# Nanobody mutants against a MarR family regulator

The target is a MarR family winged helix-turn-helix transcriptional regulator from Alloalcanivorax xenomutans.

Target sequence: MRELIQAVRTANHVFSQLFAEAVEPLGLPVSQAEVLLLLHEKGPLTTTALSKLTLVRPGNLTRIVDKLVSEDFLERRASHEDLRRANILLTTKGQDAAHQIQGLQQPILDWGRTVVGEQDLRRATDVLRRLAEHRGAR

Starting nanobody, numbered sequentially along the chain: QVQLAESGGGLVQPGGSLRLSCSASGGIFSKAVMGWYRQAPGKQRELVASITPSKKIYTNYADSVKGRFTISRDNVEKRVYLEMNNLKPEDTAVYYCNAMRGPLAYWGQGTQVTVSS

Backbone model:
């Protein structure tokens, strides 16, 4: 277990560096690019759901989202069911940018597939998701 | 002020070829990720191809056009090109040149490409 935790930390550092390098030509801060890509992949999300997926503290995430809204990449839409909770979604500009980010990261994905077989990728993903969803004495 | 202008669209038979050109003015070209998007009637705009600025050139293509389309840039003339070969009816759309850098996004007016038998 300790070796797994250290391997995850090392891999996260490598992927974070590769992503930063890949999106640098677009000129957006990495934190903004990550939010745009995630909303592209998952669709509309609340700030709470987005915070869980990005591992960014809610206060910091609000600042990132506010900046992206001010730059017309995102908009907030009030939930019909709960007007106190807003969904965050991509604008057309945000969707166009997310497509560019998705294309720019493709070499990282291609490289990863030369290093890791499809079965091992699926198994590792499943294991890490289970650990992330189950905390303590479950 | 940044302006993008597309040219080279038109009517072509299936299996034919077209070369789209986009000229850029106003100084963003050297720093921007340049791209071609397309939009067919009733469909969402999709990224067709993109090319990064000159330091490390990376090109990216939609799966539907890989092997048939080639994006390139001429940094001296500040133009981006899309060479489209083996055109299919499904490639019928308005094609837009795009430049993106930071919060800035610029679009051309679009050029119609029609592939019909």
């Amino acid at each position: 277990m300790r070796e797994l935790i250290q391997a995850v930390r090392t891999a996260n550092h490598v992927f974070s560096q590769l992503f930063a390098e890949a999106v640098e030509p677009l000129g957006l801060p990495v934190s903004q690019a990550e939010v745009l890509l995630l909303l592209h992949e998952k669709g509309p999300l609340t700030t709470t759901a987005l915070s869980k997926l990005t591992l960014v503290r809610p206060g910091n995430l609000t600042r990132i989202v506010d900046k992206l809204v001010s730059e017309d990449f995102l908009e907030r839409r009030a939930s019909h069911e709960d007007l106190r909770r807003a969904n965050i979604l991509l604008t057309t500009k945000g969707q166009d940018a997310a497509h560019q980010i998705q294309g720019l990261q493709q070499p990282i994905l291609d490289w990863g597939r030369t290093v890791v077989g499809e079965q091992d990728l699926r198994r590792a993903t499943d294991v890490l998701r289970r650990l992330a969803e189950h905390r303590g004495a479950r | 002020q940044v302006q993008l202008a597309e040219s080279g669209g038109g009517l072509v038979q299936p299996g034919g070829s077209l070369r789209l050109s986009c000229s850029a003015s106003g100084g963003i070209f050297s720093k921007a990720v340049m791209g071609w998007y397309r939009q067919a009637p009733g469909k969402q705009r999709e990224l067709v191809a993109s090319i990064t600025p000159s330091k490390k050139i990376y090109t990216n293509y939609a799966d539907s056009v890989k092997g048939r389309f080639t994006i390139s840039r001429d940094n001296v003339e500040k133009r981006v090109y899309l060479e489209m070969n083996n055109l299919k009816p499904e490639d019928t759309a308005v094609y837009y040149c795009n430049a993106m850098r930071g919060p800035l996004a610029y679009w051309g007016q679009g050029t119609q490409v029609t592939v019909s038998s």

All structures and binding effects described here are computed, and experiments would be needed to confirm them.

## T52Q/R101H

In the starting nanobody, T52 of CDR2 rests against target P25, while R101 of CDR3 hydrogen-bonds to that proline's backbone and touches target G27. The T52Q/R101H mutant is expected to be a much weaker binder. It has no reliably modelled position on the target. Histidine may be too short to keep the hydrogen bond, but the two mutations cannot be judged separately.

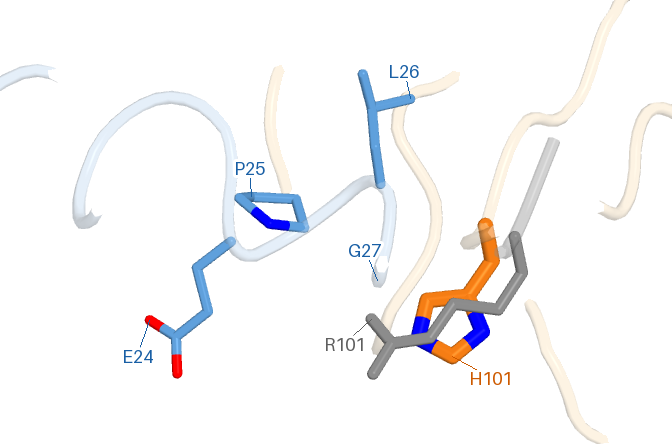
R101H near target E24, P25, L26 and G27, with the old side chain gray, the new one orange and target residues blue. Each close-up shows one of several predicted models, with close polar atoms joined by dashes; only those that persist from model to model count as bonds in the text.

## M100L

M100L puts a branched side chain in CDR3, where methionine contacts target L26, D96, A97 and Q100. Predicted affinity falls sharply. No clear binding arrangement emerges, which suggests that hydrophobicity alone is insufficient here and that shape matters too.

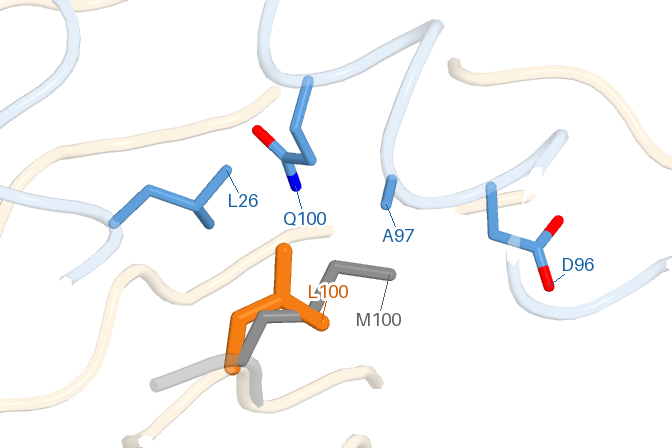
M100L overlaid on the earlier pose, beside target L26, D96, A97 and Q100.

## M100A

M100A trims the same methionine, which spans target L26 and the helix bearing A97, to a methyl group. The mutation is predicted to be strongly deleterious. The complex becomes uncertain, plausibly because alanine leaves a gap between these surfaces.

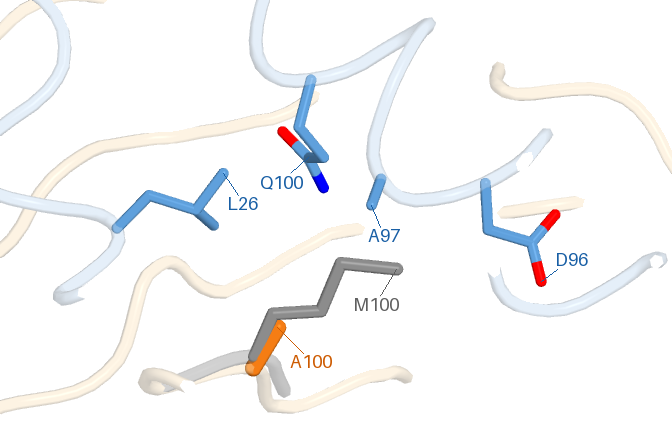
M100A with target L26, D96, A97 and Q100.

## M100Q/R101L

This mutant makes binder position 100 polar beside target L26 and A97, and replaces the arginine that bonds to the target P25 backbone with leucine. The modelled interaction gets much weaker, and no dependable contacts can be assigned. Burying an amide and losing arginine's hydrogen-bond donors could each be costly.

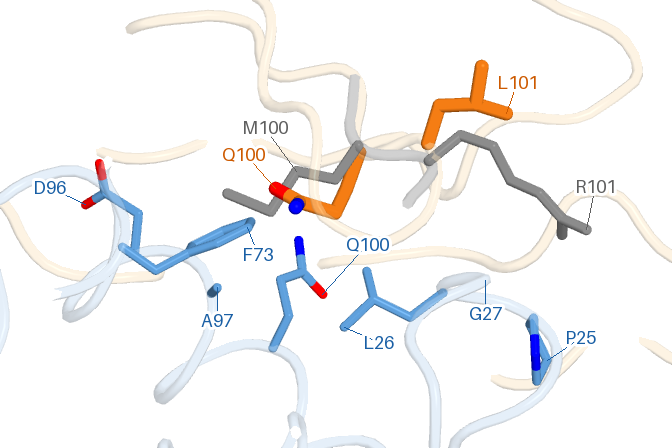
M100Q/R101L overlaid on the earlier pose, among target residues including P25, L26, F73 and A97.

## S50N

S50 in CDR2 hydrogen-bonds to target Q100, and S50N exchanges its hydroxyl for an amide. The change is predicted to be neutral. Asparagine keeps the bond and adds some packing against the same glutamine, so either small polar residue seems adequate. The starting design remains the running best.

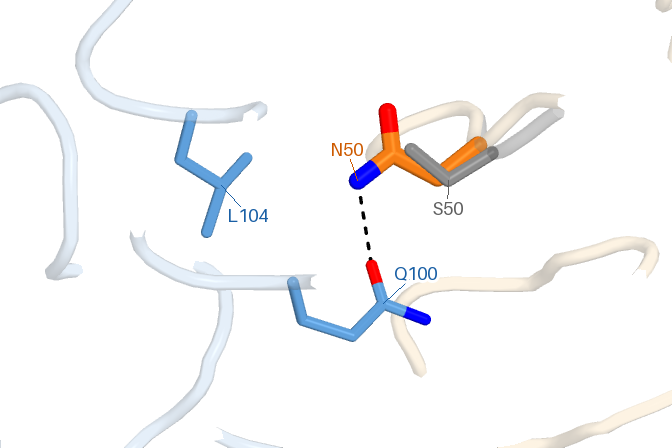
S50N beside target Q100 and L104.

## T52P

T52P introduces proline where the CDR2 threonine meets target P25. Predicted affinity drops steeply. The nanobody can no longer be placed with confidence. Proline restricts the backbone and removes both a hydroxyl and an amide hydrogen, which may distort the loop.

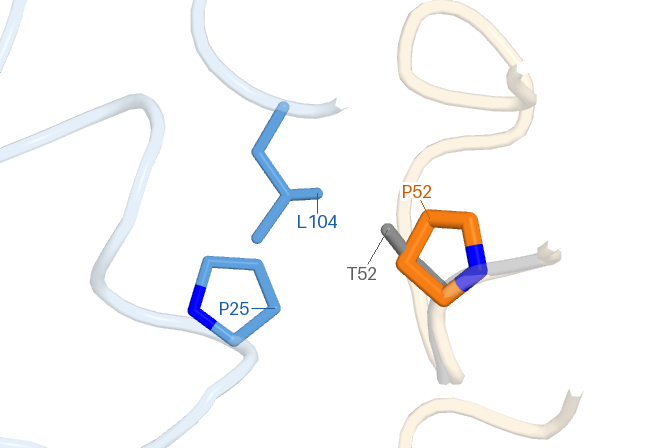
T52P superimposed on the earlier pose, near target P25 and L104.

## V33F

V33 in CDR1 lies against target P25 and L26, and V33F replaces it with an aromatic ring. A much weaker binder is expected. The model settles on no convincing complex, perhaps because the ring is too large for the space beside this helix end.

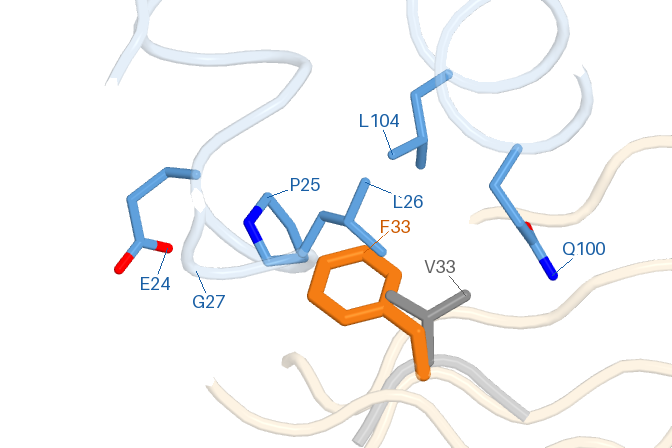
V33F laid onto the earlier pose, with target E24 to G27, Q100 and L104.

## V33I/G102W

V33I lengthens the valine next to target P25 and L26. G102W adds an indole in CDR3, where glycine makes a backbone-to-backbone hydrogen bond with target L26. Predicted affinity rises, and this mutant becomes the running best.

Binder I33 keeps valine's contacts and reaches target L104. W102 retains the backbone bond and spreads over target G27, L28, P29, K67, L68, E71 and F73. Covering this partly hydrophobic patch of loop and helix is a likely source of the gain, although this mutant alone cannot divide the credit.

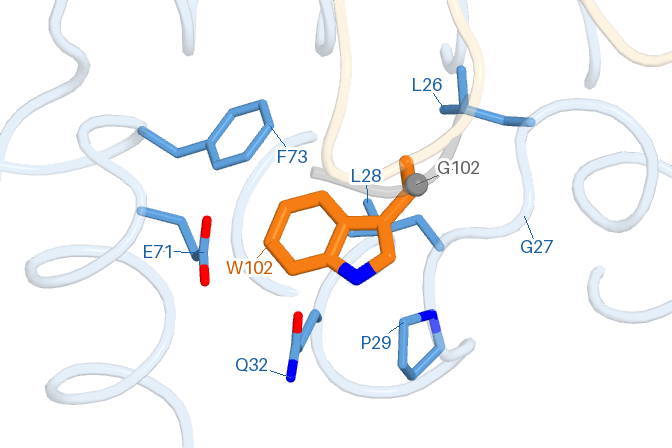
G102W with target L26 to P29, Q32, E71 and F73.

## M100Q/R101I

With I33 and W102 in place, glutamine replaces the methionine facing target L26 and A97, and isoleucine replaces the arginine bonded to target P25. The pair is predicted to be highly deleterious. Its binding geometry is unresolved. As with M100Q/R101L, the cost may come from misplaced polarity, a lost hydrogen bond or both.

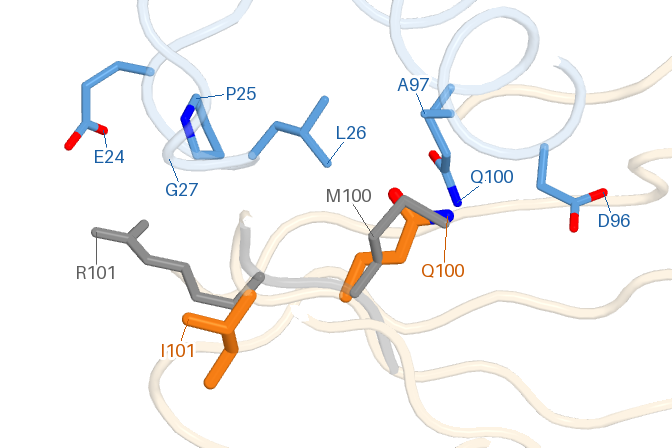
M100Q/R101I overlaid on the earlier pose, near target E24 to G27, D96, A97 and Q100.

## M100F alongside I33

M100F substitutes a rigid ring for the flexible methionine touching target L26, D96, A97 and Q100. The modelled interaction becomes far weaker. No trustworthy contacts remain to explain this, although the ring may lack room in this version of the nanobody.

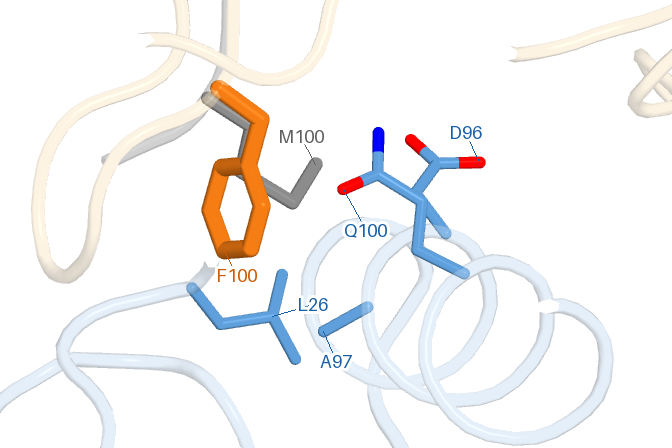
M100F facing target L26, D96, A97 and Q100.

## I33V

I33V restores valine where isoleucine touches target P25, L26 and L104. This mutant is expected to be a stronger binder and is carried forward.

Valine keeps target P25 and L26 but gives up L104, which binder Y58 in CDR2 now contacts. W102 loses its contact with target G27. The smaller residue may let CDR2 settle against the target helix. Since the running best now differs from the start only by G102W, the tryptophan is predicted to be beneficial by itself.

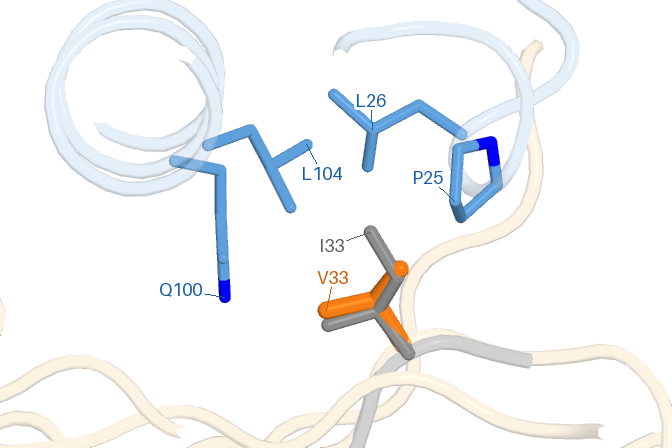
I33V beside target P25, L26, Q100 and L104.

## V33M

V33M places a long, flexible side chain where valine meets target P25 and L26. There is a large fall in predicted affinity. Methionine keeps target L26 and reaches Q100 and L104, but leaves P25. Binder Y58 also loses its hydrogen bond to the target G103 backbone and its packing against L104 and P107. The longer residue appears to gain its contacts by displacing a valuable neighbour.

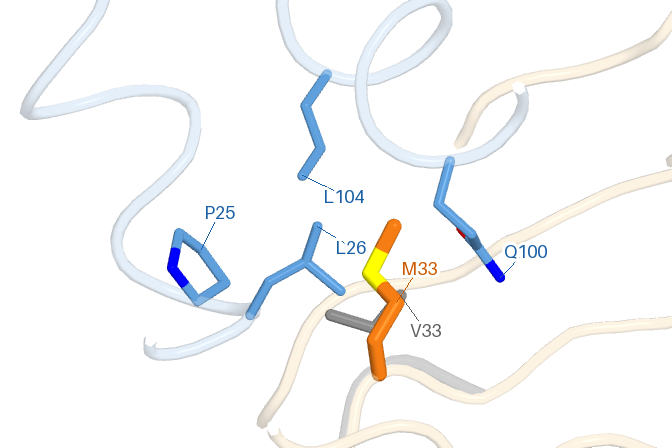
V33M with target P25, L26, Q100 and L104.

## M100F alongside V33

M100F again replaces the methionine contacting target L26, D96, A97 and Q100, now with valine at binder position 33. The mutation is predicted to be beneficial and joins the running best.

Phenylalanine sits against target L26, F73 and A97, a nonpolar set well suited to an aromatic ring. Binder W102 also gains packing against target G27, Q32 and E71. The two M100F mutants differ only at position 33, so the ring's value depends on that residue. Both positions touch target L26, and isoleucine's extra carbon may crowd the shared space.

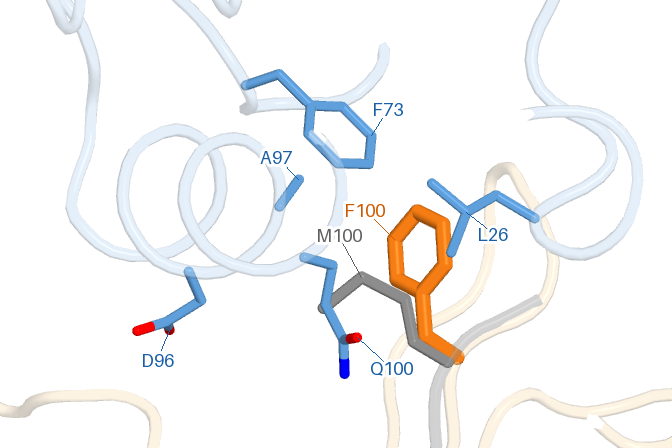
M100F among target L26, F73, D96, A97 and Q100.

## P103R

P103 in CDR3 leans on target E71, and its backbone hydrogen-bonds to target K93. With P103R, the modelled interaction weakens greatly, leaving no well-defined complex. Arginine could in principle pair with the glutamate, but proline's rigidity may matter more for holding the adjacent W102 in place.

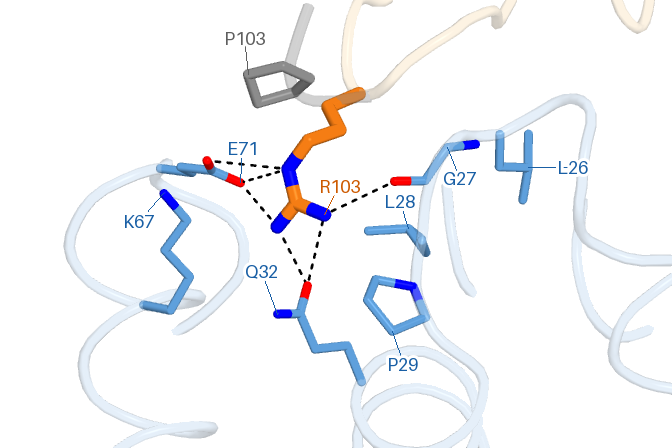
P103R near target L26 to P29, Q32, K67 and E71.

## F100Y/R101H

F100Y adds a hydroxyl to the ring against target L26, F73 and A97, while R101H shortens the residue bonded to the target P25 backbone. The double mutant is expected to bind far more weakly, and its placement is uncertain. A buried hydroxyl could be unfavorable, but the loss of arginine could equally be responsible.

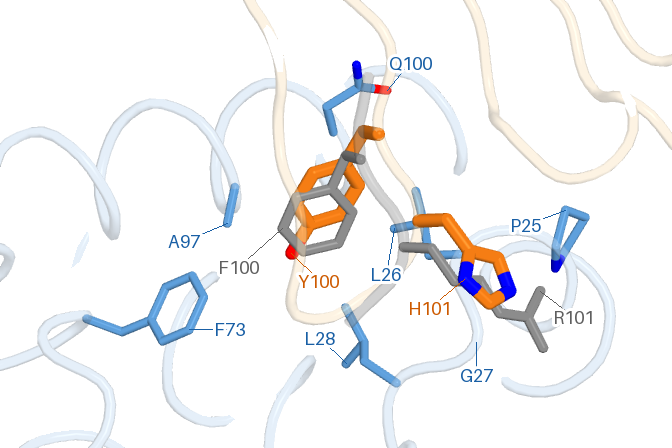
F100Y/R101H with target P25 to L28, F73, A97 and Q100.

## G35K

G35 in CDR1 has no persistent contact with the target, and G35K gives it a long, charged side chain. Predicted affinity falls a long way, with no credible bound arrangement. Lost contacts cannot explain this, but lysine may crowd nearby interface residues.

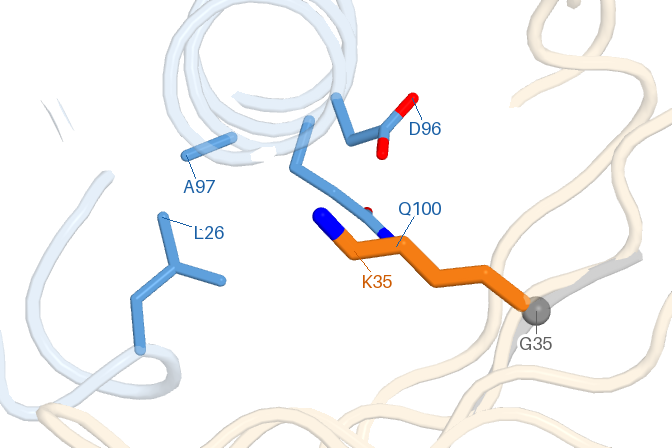
G35K set onto the earlier pose, near target L26, D96, A97 and Q100.

## W102L

W102L shrinks the tryptophan covering target G27 to P29, Q32, K67, L68, E71 and F73. The modelled interaction gets weaker. Leucine preserves the backbone bond to target L26, but its packing is limited to L26, L28 and F73. Binder F100 trades target F73 for D96 and Q100, while binder P103 picks up F73. These adjustments apparently fail to replace the indole's broad surface.

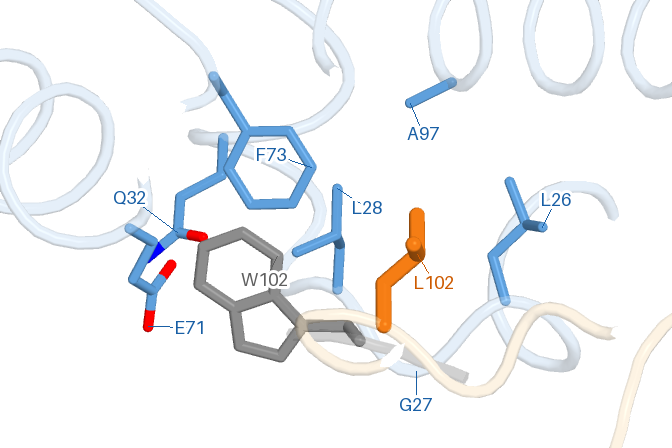
W102L beside target L26 to L28, Q32, E71, F73 and A97.

## K31T

K31T removes a positive charge from CDR1, where lysine only grazes target P25. The mutation is predicted to be deleterious and is not kept. Threonine makes similarly marginal contact, so direct contacts do not explain the difference.

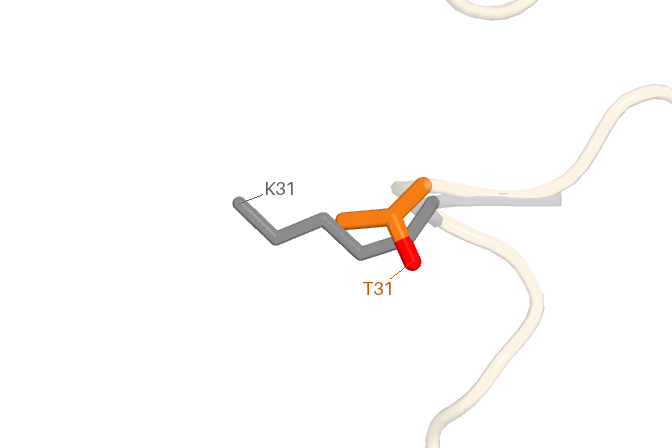
K31T, with no target residue close enough to be drawn.

## The overall best design

The best design is the starting nanobody with M100F/G102W. It is expected to be a much stronger binder than the start, and its interface is modelled with moderate confidence.

Final sequence: QVQLAESGGGLVQPGGSLRLSCSASGGIFSKAVMGWYRQAPGKQRELVASITPSKKIYTNYADSVKGRFTISRDNVEKRVYLEMNNLKPEDTAVYYCNAFRWPLAYWGQGTQVTVSS

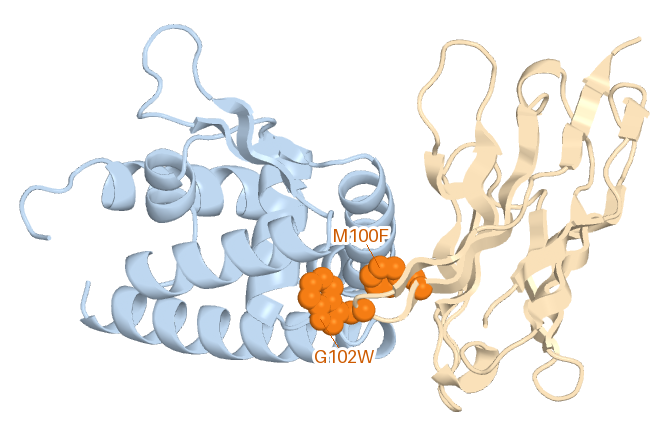
The whole final complex, with the target pale blue, the binder pale orange and the side chains changed by M100F/G102W as orange spheres.

## What this target wants from a binder

The predictions favor aromatic packing around target L26 and F73. Binder position 102 does best with tryptophan, which covers the neighbouring loop and helix while keeping the backbone bond to L26. Position 100 favors phenylalanine when position 33 is a compact valine, which also seems to leave Y58 room to meet target G103, L104 and P107.

Polar contacts surround this core. Binder R45 forms a salt bridge with target D96, Y37 hydrogen-bonds to target D96 and Q100, and serine or asparagine at position 50 bonds to that same glutamine. Binder R101 and P103 secure CDR3 through bonds to target P25 and K93, respectively.

The predictions argue against larger residues at binder position 33, leucine or alanine at 100, lysine at 35, proline at 52, arginine at 103 and threonine at 31. They also disfavor polar residues at 100 and replacement of R101, although that evidence comes only from double mutants. Positions 33 and 100 are best chosen together, since a single extra carbon at 33 can reverse the predicted effect of a ring at 100.